A tryptophan, the only one in the chain, sits on a strand at this binding site, next to a loop of proline, asparagine and leucine. The target was an AtuA-like ferredoxin-fold domain-containing protein from bacteria, and the binder was a helical miniprotein of 93 residues.

Target: MLLHDIAHCRAGDKGDTSTLSLFPHRDEDYDLLVREVTADRVREHLAVRGEVRRWELPNLRALQFTCHRALEGGVTTSLALDTHGKTLSSRLLAMRL

Starting binder: HESKEELIEKIRNNVDEAIEMPKEMDDWDEEDLLELIIDIIAHKYLYYLRENGEDNEEIIEEWYEALAEVLAEENGSYSYDEIKVLILKFLYQ

Co-folded model of the target and the binder:
Amino acid sequence: MLLHDIAHCRAGDKGDTSTLSLFPHRDEDYDLLVREVTADRVREHLAVRGEVRRWELPNLRALQFTCHRALEGGVTTSLALDTHGKTLSSRLLAMRL
Amino acid sequence: HESKEELIEKIRNNVDEAIEMPKEMDDWDEEDLLELIIDIIAHKYLYYLRENGEDNEEIIEEWYEALAEVLAEENGSYSYDEIKVLILKFLYQ
């Protein structure tokens, strides 16, 4: 089962930190996301070089991630990724659960 | 189909609870937190509308207006019209 089968993901940034907001299609799947989509799995799956932190937002039934230095690769990477945020969220949603 | 009043109440409960989120999320201020809340709530409810076959333009617009009303009440730094622009920015990017 792929993560995109049960969840939606939005990507953004704050300075040089990438952000990911992950929430289930159905509220009953929130606990599954909490158990399975850990900061360590996100870091490994996306090959983030810096720290990945996870924040639980149970009132919204969402998980927020910060991924430090996920965009490491310089200016060329930045130009190639005008839609980088969308690419990062799409990459996360390809995680096998 | 939910009435506008029911949508407003549901949204208000989510916004009130989200205010307790950690404020030290990588130097995020209240503006950044508000934008995060808008992004999450807007996409979560848009997904629910699409799943239920209720994603016509009239229902989606009613939902945006209800969200903007609640957030304008909760955040005095932004007007209703400014919050509507933010909602549309996040949903149509």
């Amino acid at each position: 089962m792929l993560l995109h089968d049960i969840a939606h993901c939005r990507a953004g940034d704050k300075g040089d930190t990438s952000t990911l907001s992950l929430f289930p299609h159905r509220d009953e799947d929130y606990d599954l996301l909490v158990r399975e989509v850990t900061a360590d799995r996100v870091r490994e799956h996306l090959a983030v070089r810096g720290e990945v932190r996870r924040w639980e937002l149970p009132n919204l039934r969402a998980l927020q991630f910060t991924c430090h230095r996920a965009l490491e690769g310089g200016v060329t990477t930045s130009l190639a990724l005008d839609t980088h945020g969308k690419t990062l969220s799409s990459r996360l949603l390809a995680m096998r659960l | 189909h939910e009435s506008k009043e029911e949508l407003i109440e549901k949204i208000r409960n989510n916004v009130d609870e989200a205010i307790e989120m950690p404020k030290e999320m990588d130097d995020w201020d209240e503006e950044d937190l508000l934008e995060l809340i808008i992004d999450i709530i807007a996409h979560k409810y848009l997904y629910y509308l699409r799943e239920n076959g209720e994603d016509n333009e009239e229902i989606i617009e009613e939902w945006y207006e209800a969200l903007a009303e609640v957030l304008a009440e909760e955040n005095g730094s932004y007007s209703y019209d400014e919050i509507k622009v933010l909602i549309l920015k996040f949903l149509y990017q």

The binder's first helix lay against the target's 58–60 loop, while its second crossed the strands bearing Arg10 and Phe23 and reached His25. All structures and all verdicts on binding came from computation, not experiment. Each mutant was compared with the parent sequence, the best design up to that point.

## Mutant 1

E17D + I40M gave a predicted gain and became the parent sequence. In helix 1, Glu17 had only touched the target's Asn59, whereas Asp17 hydrogen-bonded to that side chain and to the loop backbone. In helix 2, the longer, flexible Met40 kept the target's Ser21 but traded Phe23, Leu60 and Ala62 for Leu57 and Gln64. The pose also shifted, so neither mutation could claim the gain alone.

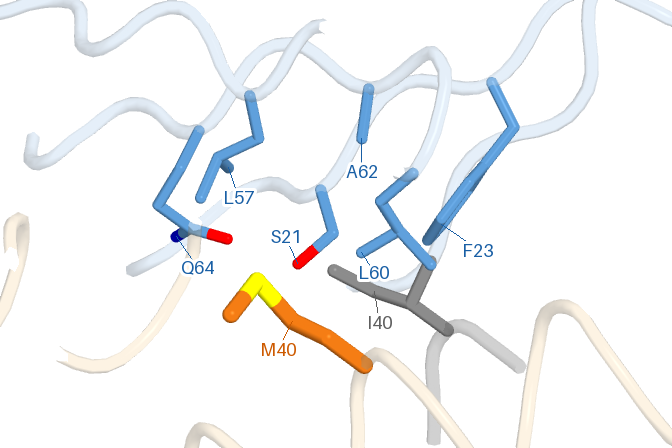
I40M by the target's Leu57, Leu60 and Gln64, with the old side chain gray, the new one orange and target residues blue. Here and below, any dashes link polar atoms that lie close in one sampled model; some don't hold up in repeat predictions, and the text doesn't count them.

## Mutant 2

D17E + H43E ranked higher and was carried forward. The restored Glu17 now kept both backbone hydrogen bonds, to the target's Asn59 and Leu60, and added contact with Pro58. In helix 2, Glu43 preserved histidine's hydrogen bond to the target's His8 and placed a negative charge beside Arg10, plausibly a better match.

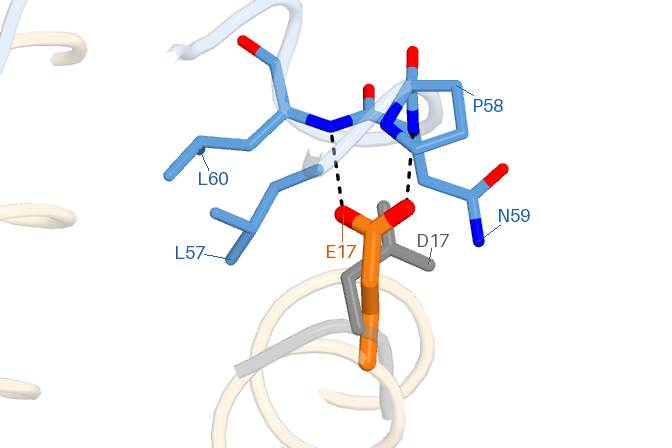
D17E along the target's Leu57, Pro58, Asn59 and Leu60.

## Mutant 3

E17I + D32W caused a large predicted loss. No reliable binding pose emerged. Isoleucine could not make Glu17's side-chain hydrogen bonds, and tryptophan in helix 2 could not replace Asp32's salt bridge to the target's Lys14. Either might have been responsible.

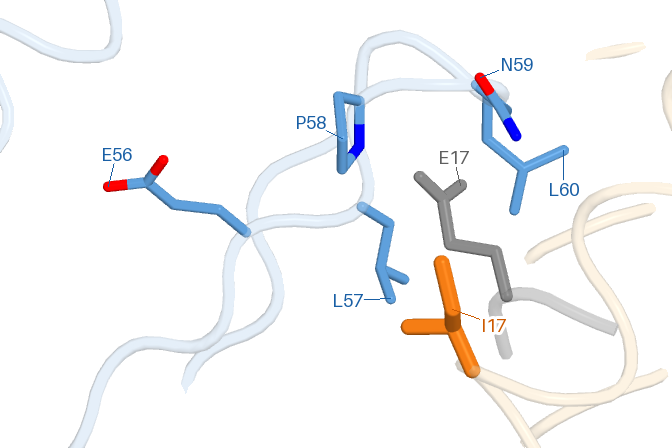
E17I beside the target's Leu57, Asn59 and Leu60.

## Mutant 4

With E17H + F90D, predicted affinity decreased sharply, and the binder could not be placed with confidence. Histidine may have fitted the target's loop backbone poorly. Aspartate, despite its complementary charge, removed the helix 4 aromatic ring that had rested on the target's Arg10.

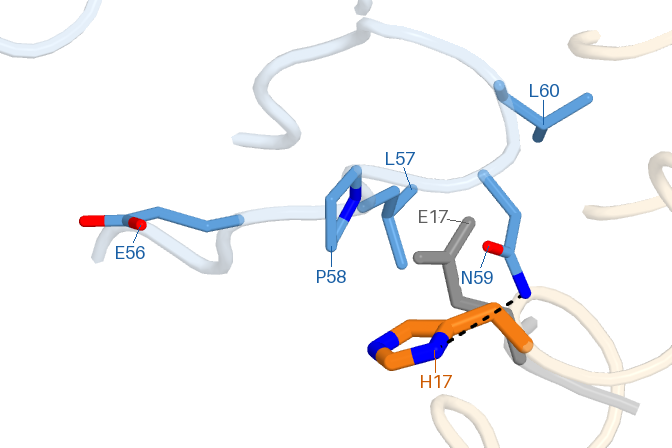
E17H near the target's Pro58, Asn59 and Leu60.

## Mutant 5

M40K + K44H was far inferior by the score, leaving the pose uncertain. Lys40 put a charge where methionine had met the target's Leu60 and Gln64. One turn along helix 2, Lys44 had lain against the target's Phe23, paired with its Asp27 and hydrogen-bonded to the Leu60 backbone. Shorter, mostly neutral histidine was unlikely to do all three.

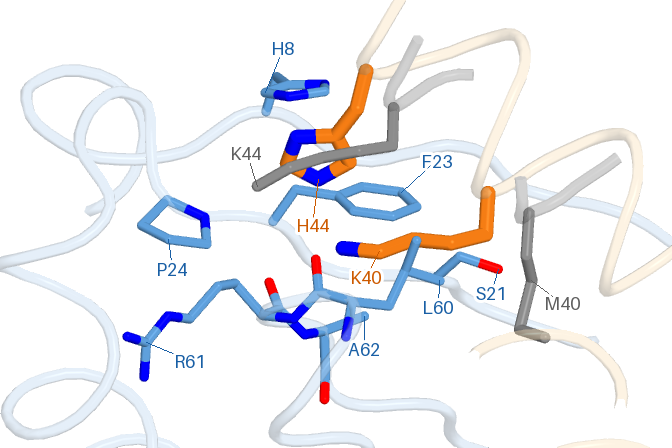
M40K + K44H laid onto the parent's pose, near the target's Phe23, Leu60 and Ala62.

## Mutant 6

D39Y + Y47E ranked much lower and yielded no trustworthy complex. These helix 2 mutations removed an acid beside the target's Arg10 and a ring that had touched His8 and hydrogen-bonded to His25. Their costs could not be separated.

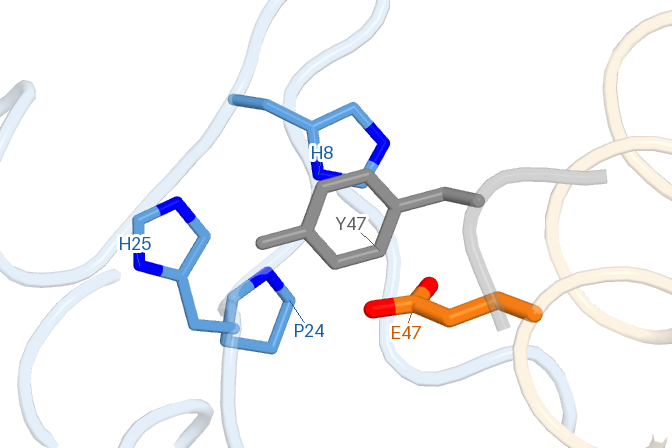
Y47E facing the target's His8, Pro24 and His25.

## Mutant 7

A large predicted loss followed E17R + Y47W. Arg17 touched only the target's Asn59 and lost both backbone hydrogen bonds, as might be expected when a donor replaces an acceptor. Trp47 still met the target's His8 and His25, but without tyrosine's hydrogen bond.

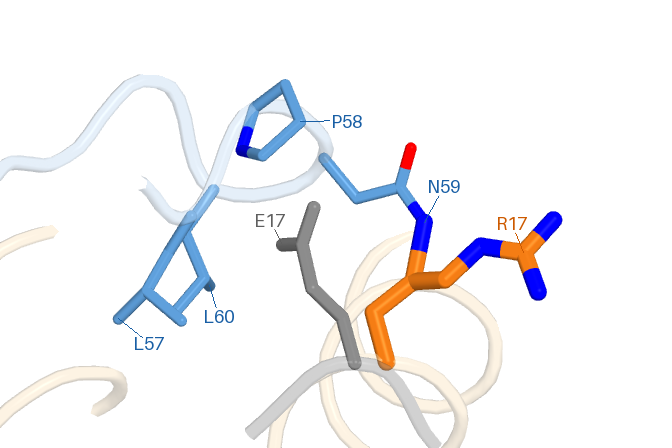
E17R at the target's loop from Pro58 to Leu60.

## Mutant 8

W28L + Y47I also ranked far below the parent sequence. Trp28, in the loop after helix 1, had covered the target's Lys14 and Thr19, while the smaller leucine reached only Lys14. Ile47 touched the target's His8 and Phe23 but let go of His25. Both broad rings had probably supplied useful surface.

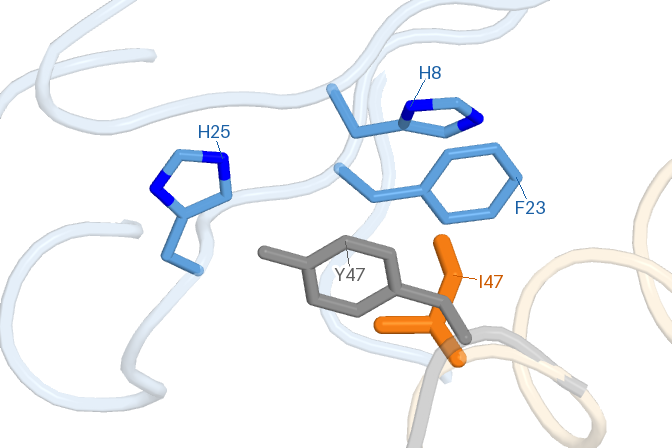
Y47I among the target's His8, Phe23 and His25.

## Mutant 9

For E43D + K44R, predicted affinity decreased. Asp43, one carbon shorter, kept the target's Arg10 but lost Phe23 and the His8 hydrogen bond, suggesting that reach mattered as well as charge. Arg44 reproduced lysine's contacts.

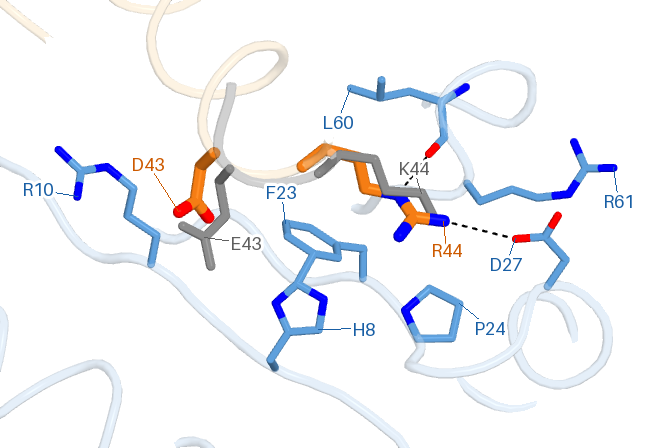
E43D + K44R near the target's His8, Arg10, Phe23 and Asp27.

## Mutant 10

E51R + W63V was superior by the score and became the parent sequence. Glu51 in helix 2 had made no lasting contact, but the long Arg51 donated a hydrogen bond to the backbone of the target's His25. Position 63 in helix 3 had no steady target contact either way, so any contribution from valine was presumably indirect.

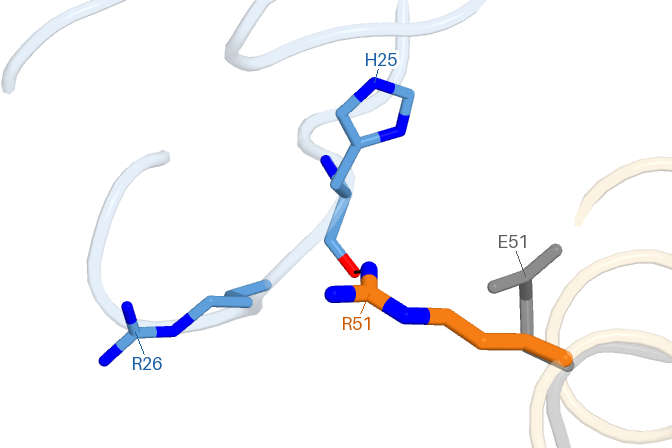
E51R alongside the target's His25 and Arg26.

## Mutant 11

N13Q + K44R brought a steep predicted loss. Gln13 in helix 1 only grazed the target's Asn59, as asparagine had, and Arg44 again retained lysine's interactions. The contacts did not explain the drop, though both mutants containing Arg44 ranked lower.

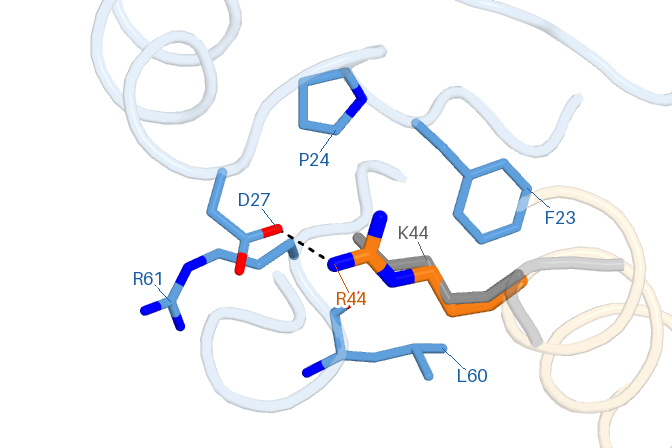
K44R near the target's Phe23, Asp27 and Leu60.

## Mutant 12

N14F + Y47I ranked much lower. In helix 1, Phe14 added the target's Asn59 to asparagine's contact with Leu60, but the binder's Ile41 lost its hold on that leucine. Ile47 made no sustained contact, again giving up the hydrogen bond to the target's His25.

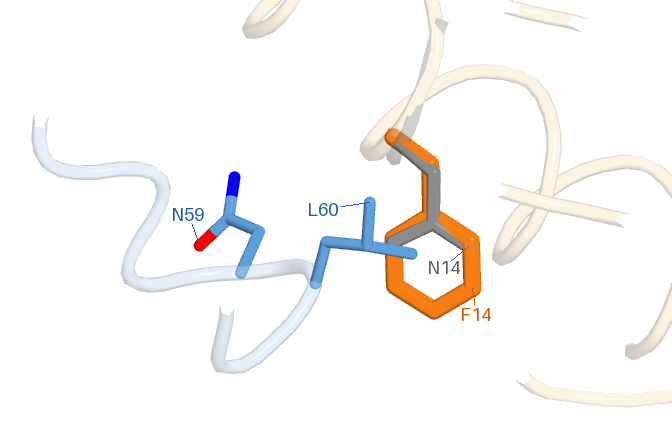
N14F next to the target's Asn59 and Leu60.

## Mutant 13

Predicted affinity decreased greatly with E17D + M25Y. Asp17 lost the target's Pro58 and the hydrogen bond to the Leu60 backbone. In the binder's loop, Tyr25 left the target's Trp55 for Arg53 and a hydrogen bond to His68. Since Asp17 had been part of an earlier predicted gain, its effect may depend on context, or tyrosine may have cost more.

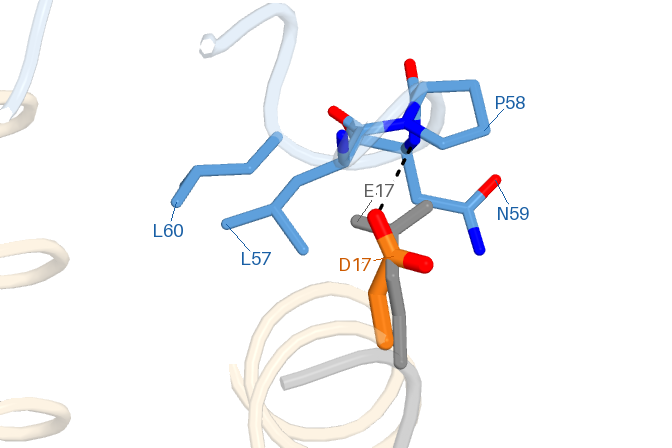
E17D against the target's Leu57, Pro58, Asn59 and Leu60.

## Mutant 14

By the score, E17S + K44Y was far inferior. Little Ser17 touched only the target's Asn59 and made neither backbone hydrogen bond. Tyr44 kept lysine's packing on the target's Phe23 and Leu60 but lost the salt bridge and hydrogen bond, suggesting that packing alone was insufficient.

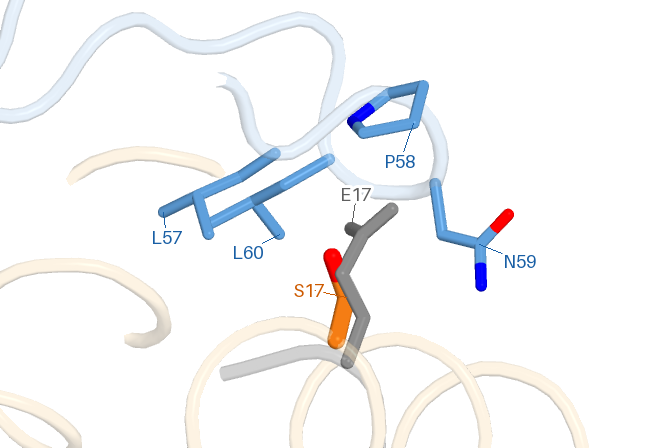
E17S opposite the target's Asn59 and Leu60.

## Mutant 15

N13E + Y48I left predicted affinity essentially unchanged, and the parent sequence stayed. Glu13 brushed the target's Asn59 as before, while Ile48 in helix 2 gave up only a faint contact with His25. Both positions lay at the rim, which may explain the tolerance.

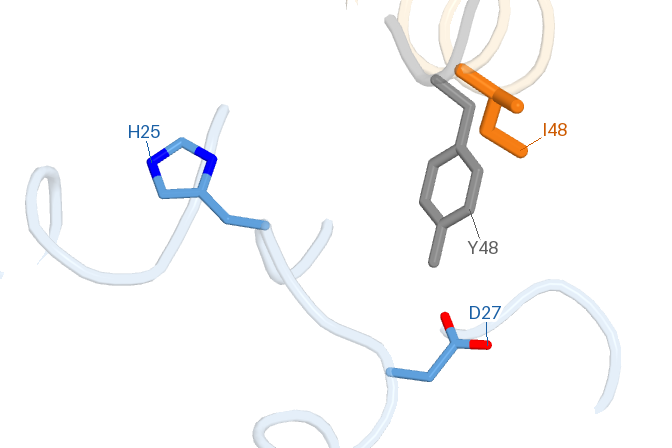
Y48I near the target's His25 and Asp27.

## Mutant 16

D27E + M40A produced a large predicted loss, with no dependable pose. The binder's loop residue Asp27 had scarcely reached the target's Lys14, whereas Met40 had rested on Leu57 and Gln64. A gap left by alanine was the likelier cause, though it was not tested alone.

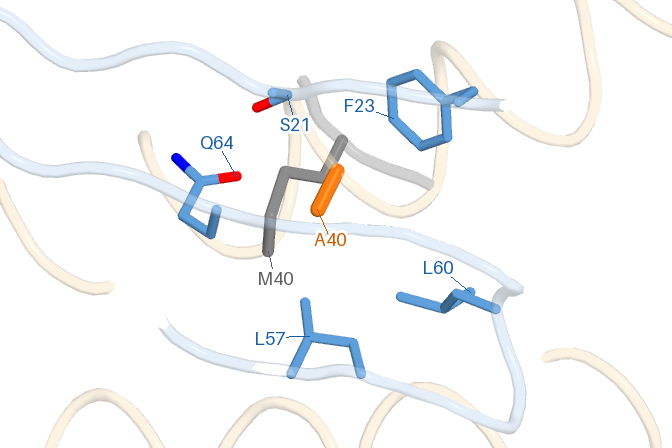
M40A over the target's Leu57, Leu60 and Gln64.

## Mutant 17

E17L + Y48K ranked far lower. Nonpolar Leu17 kept only the target's Asn59 contact and lost both backbone hydrogen bonds. Lys48 stayed clear of the target, as isoleucine had without penalty, which pointed toward position 17.

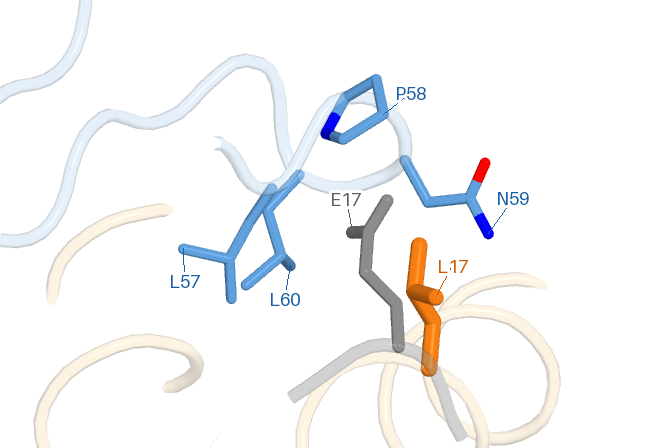
E17L beside the target's Leu57, Asn59 and Leu60.

## Mutant 18

With M25I + D39E, predicted affinity increased, and both mutations were kept. Ile25 preserved methionine's contacts with the target's Trp55 and Thr66, while Glu39 lost aspartate's salt bridge and barely reached Arg10. Elsewhere, the binder's Trp28 gained the target's Thr17, and its Tyr48 hydrogen-bonded to the Pro24 backbone. The stiffer isoleucine may have settled the loop, but the mutated residues' own contacts did not explain the gain.

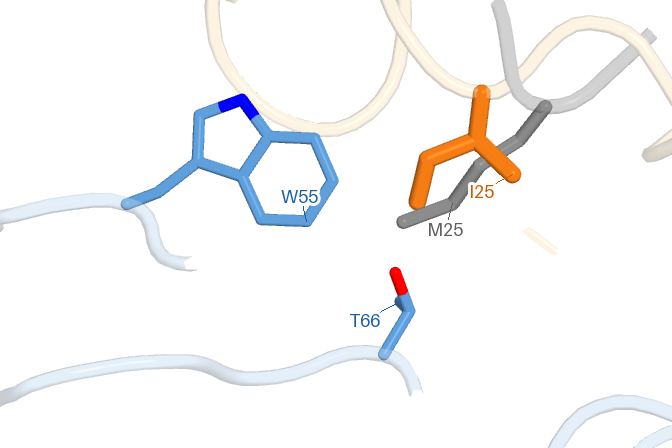
M25I against the target's Trp55 and Thr66.

## What the predictions favor

Mutant 18 was the best design, ranking far above the start with a confidently predicted interface. It carried M25I + D39E + I40M + H43E + E51R + W63V.

Final binder: HESKEELIEKIRNNVDEAIEMPKEIDDWDEEDLLELIIEMIAEKYLYYLRRNGEDNEEIIEEVYEALAEVLAEENGSYSYDEIKVLILKFLYQ

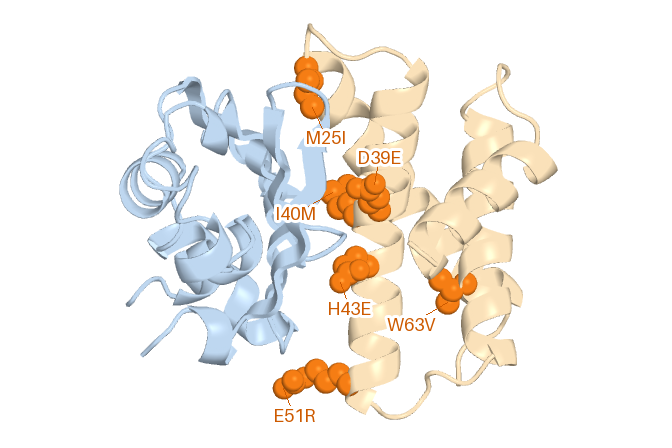
The final complex, with the target pale blue, the binder pale orange and side chains that differ from the start as orange spheres.

Because mutations came in pairs, the preferences at single positions are inferences. The predictions favor binder side chains that combine reach with the right polar tip: Glu17 for the target's Asn59–Leu60 backbone, Glu43 for His8 and Arg10, Lys44 for Phe23 and the Leu60 backbone, and Tyr47 for His25. The binder's Arg51 also suited that His25 edge, although its hydrogen bond was absent from the final model.

For packing, they favor the binder's Met40 against the target's Leu57, Leu60 and Gln64, an aliphatic residue at binder position 25 against Trp55, and the binder's Phe90 against Arg10. The target's Lys14 was served by the binder's Trp28 ring and Asp32 charge together.

The changes to avoid are those that accompanied predicted losses: nonpolar, basic or very small residues at binder position 17, lysine or alanine at 40, a shorter acid at 43, and replacements for Lys44 or Tyr47, even ones as similar as arginine and tryptophan.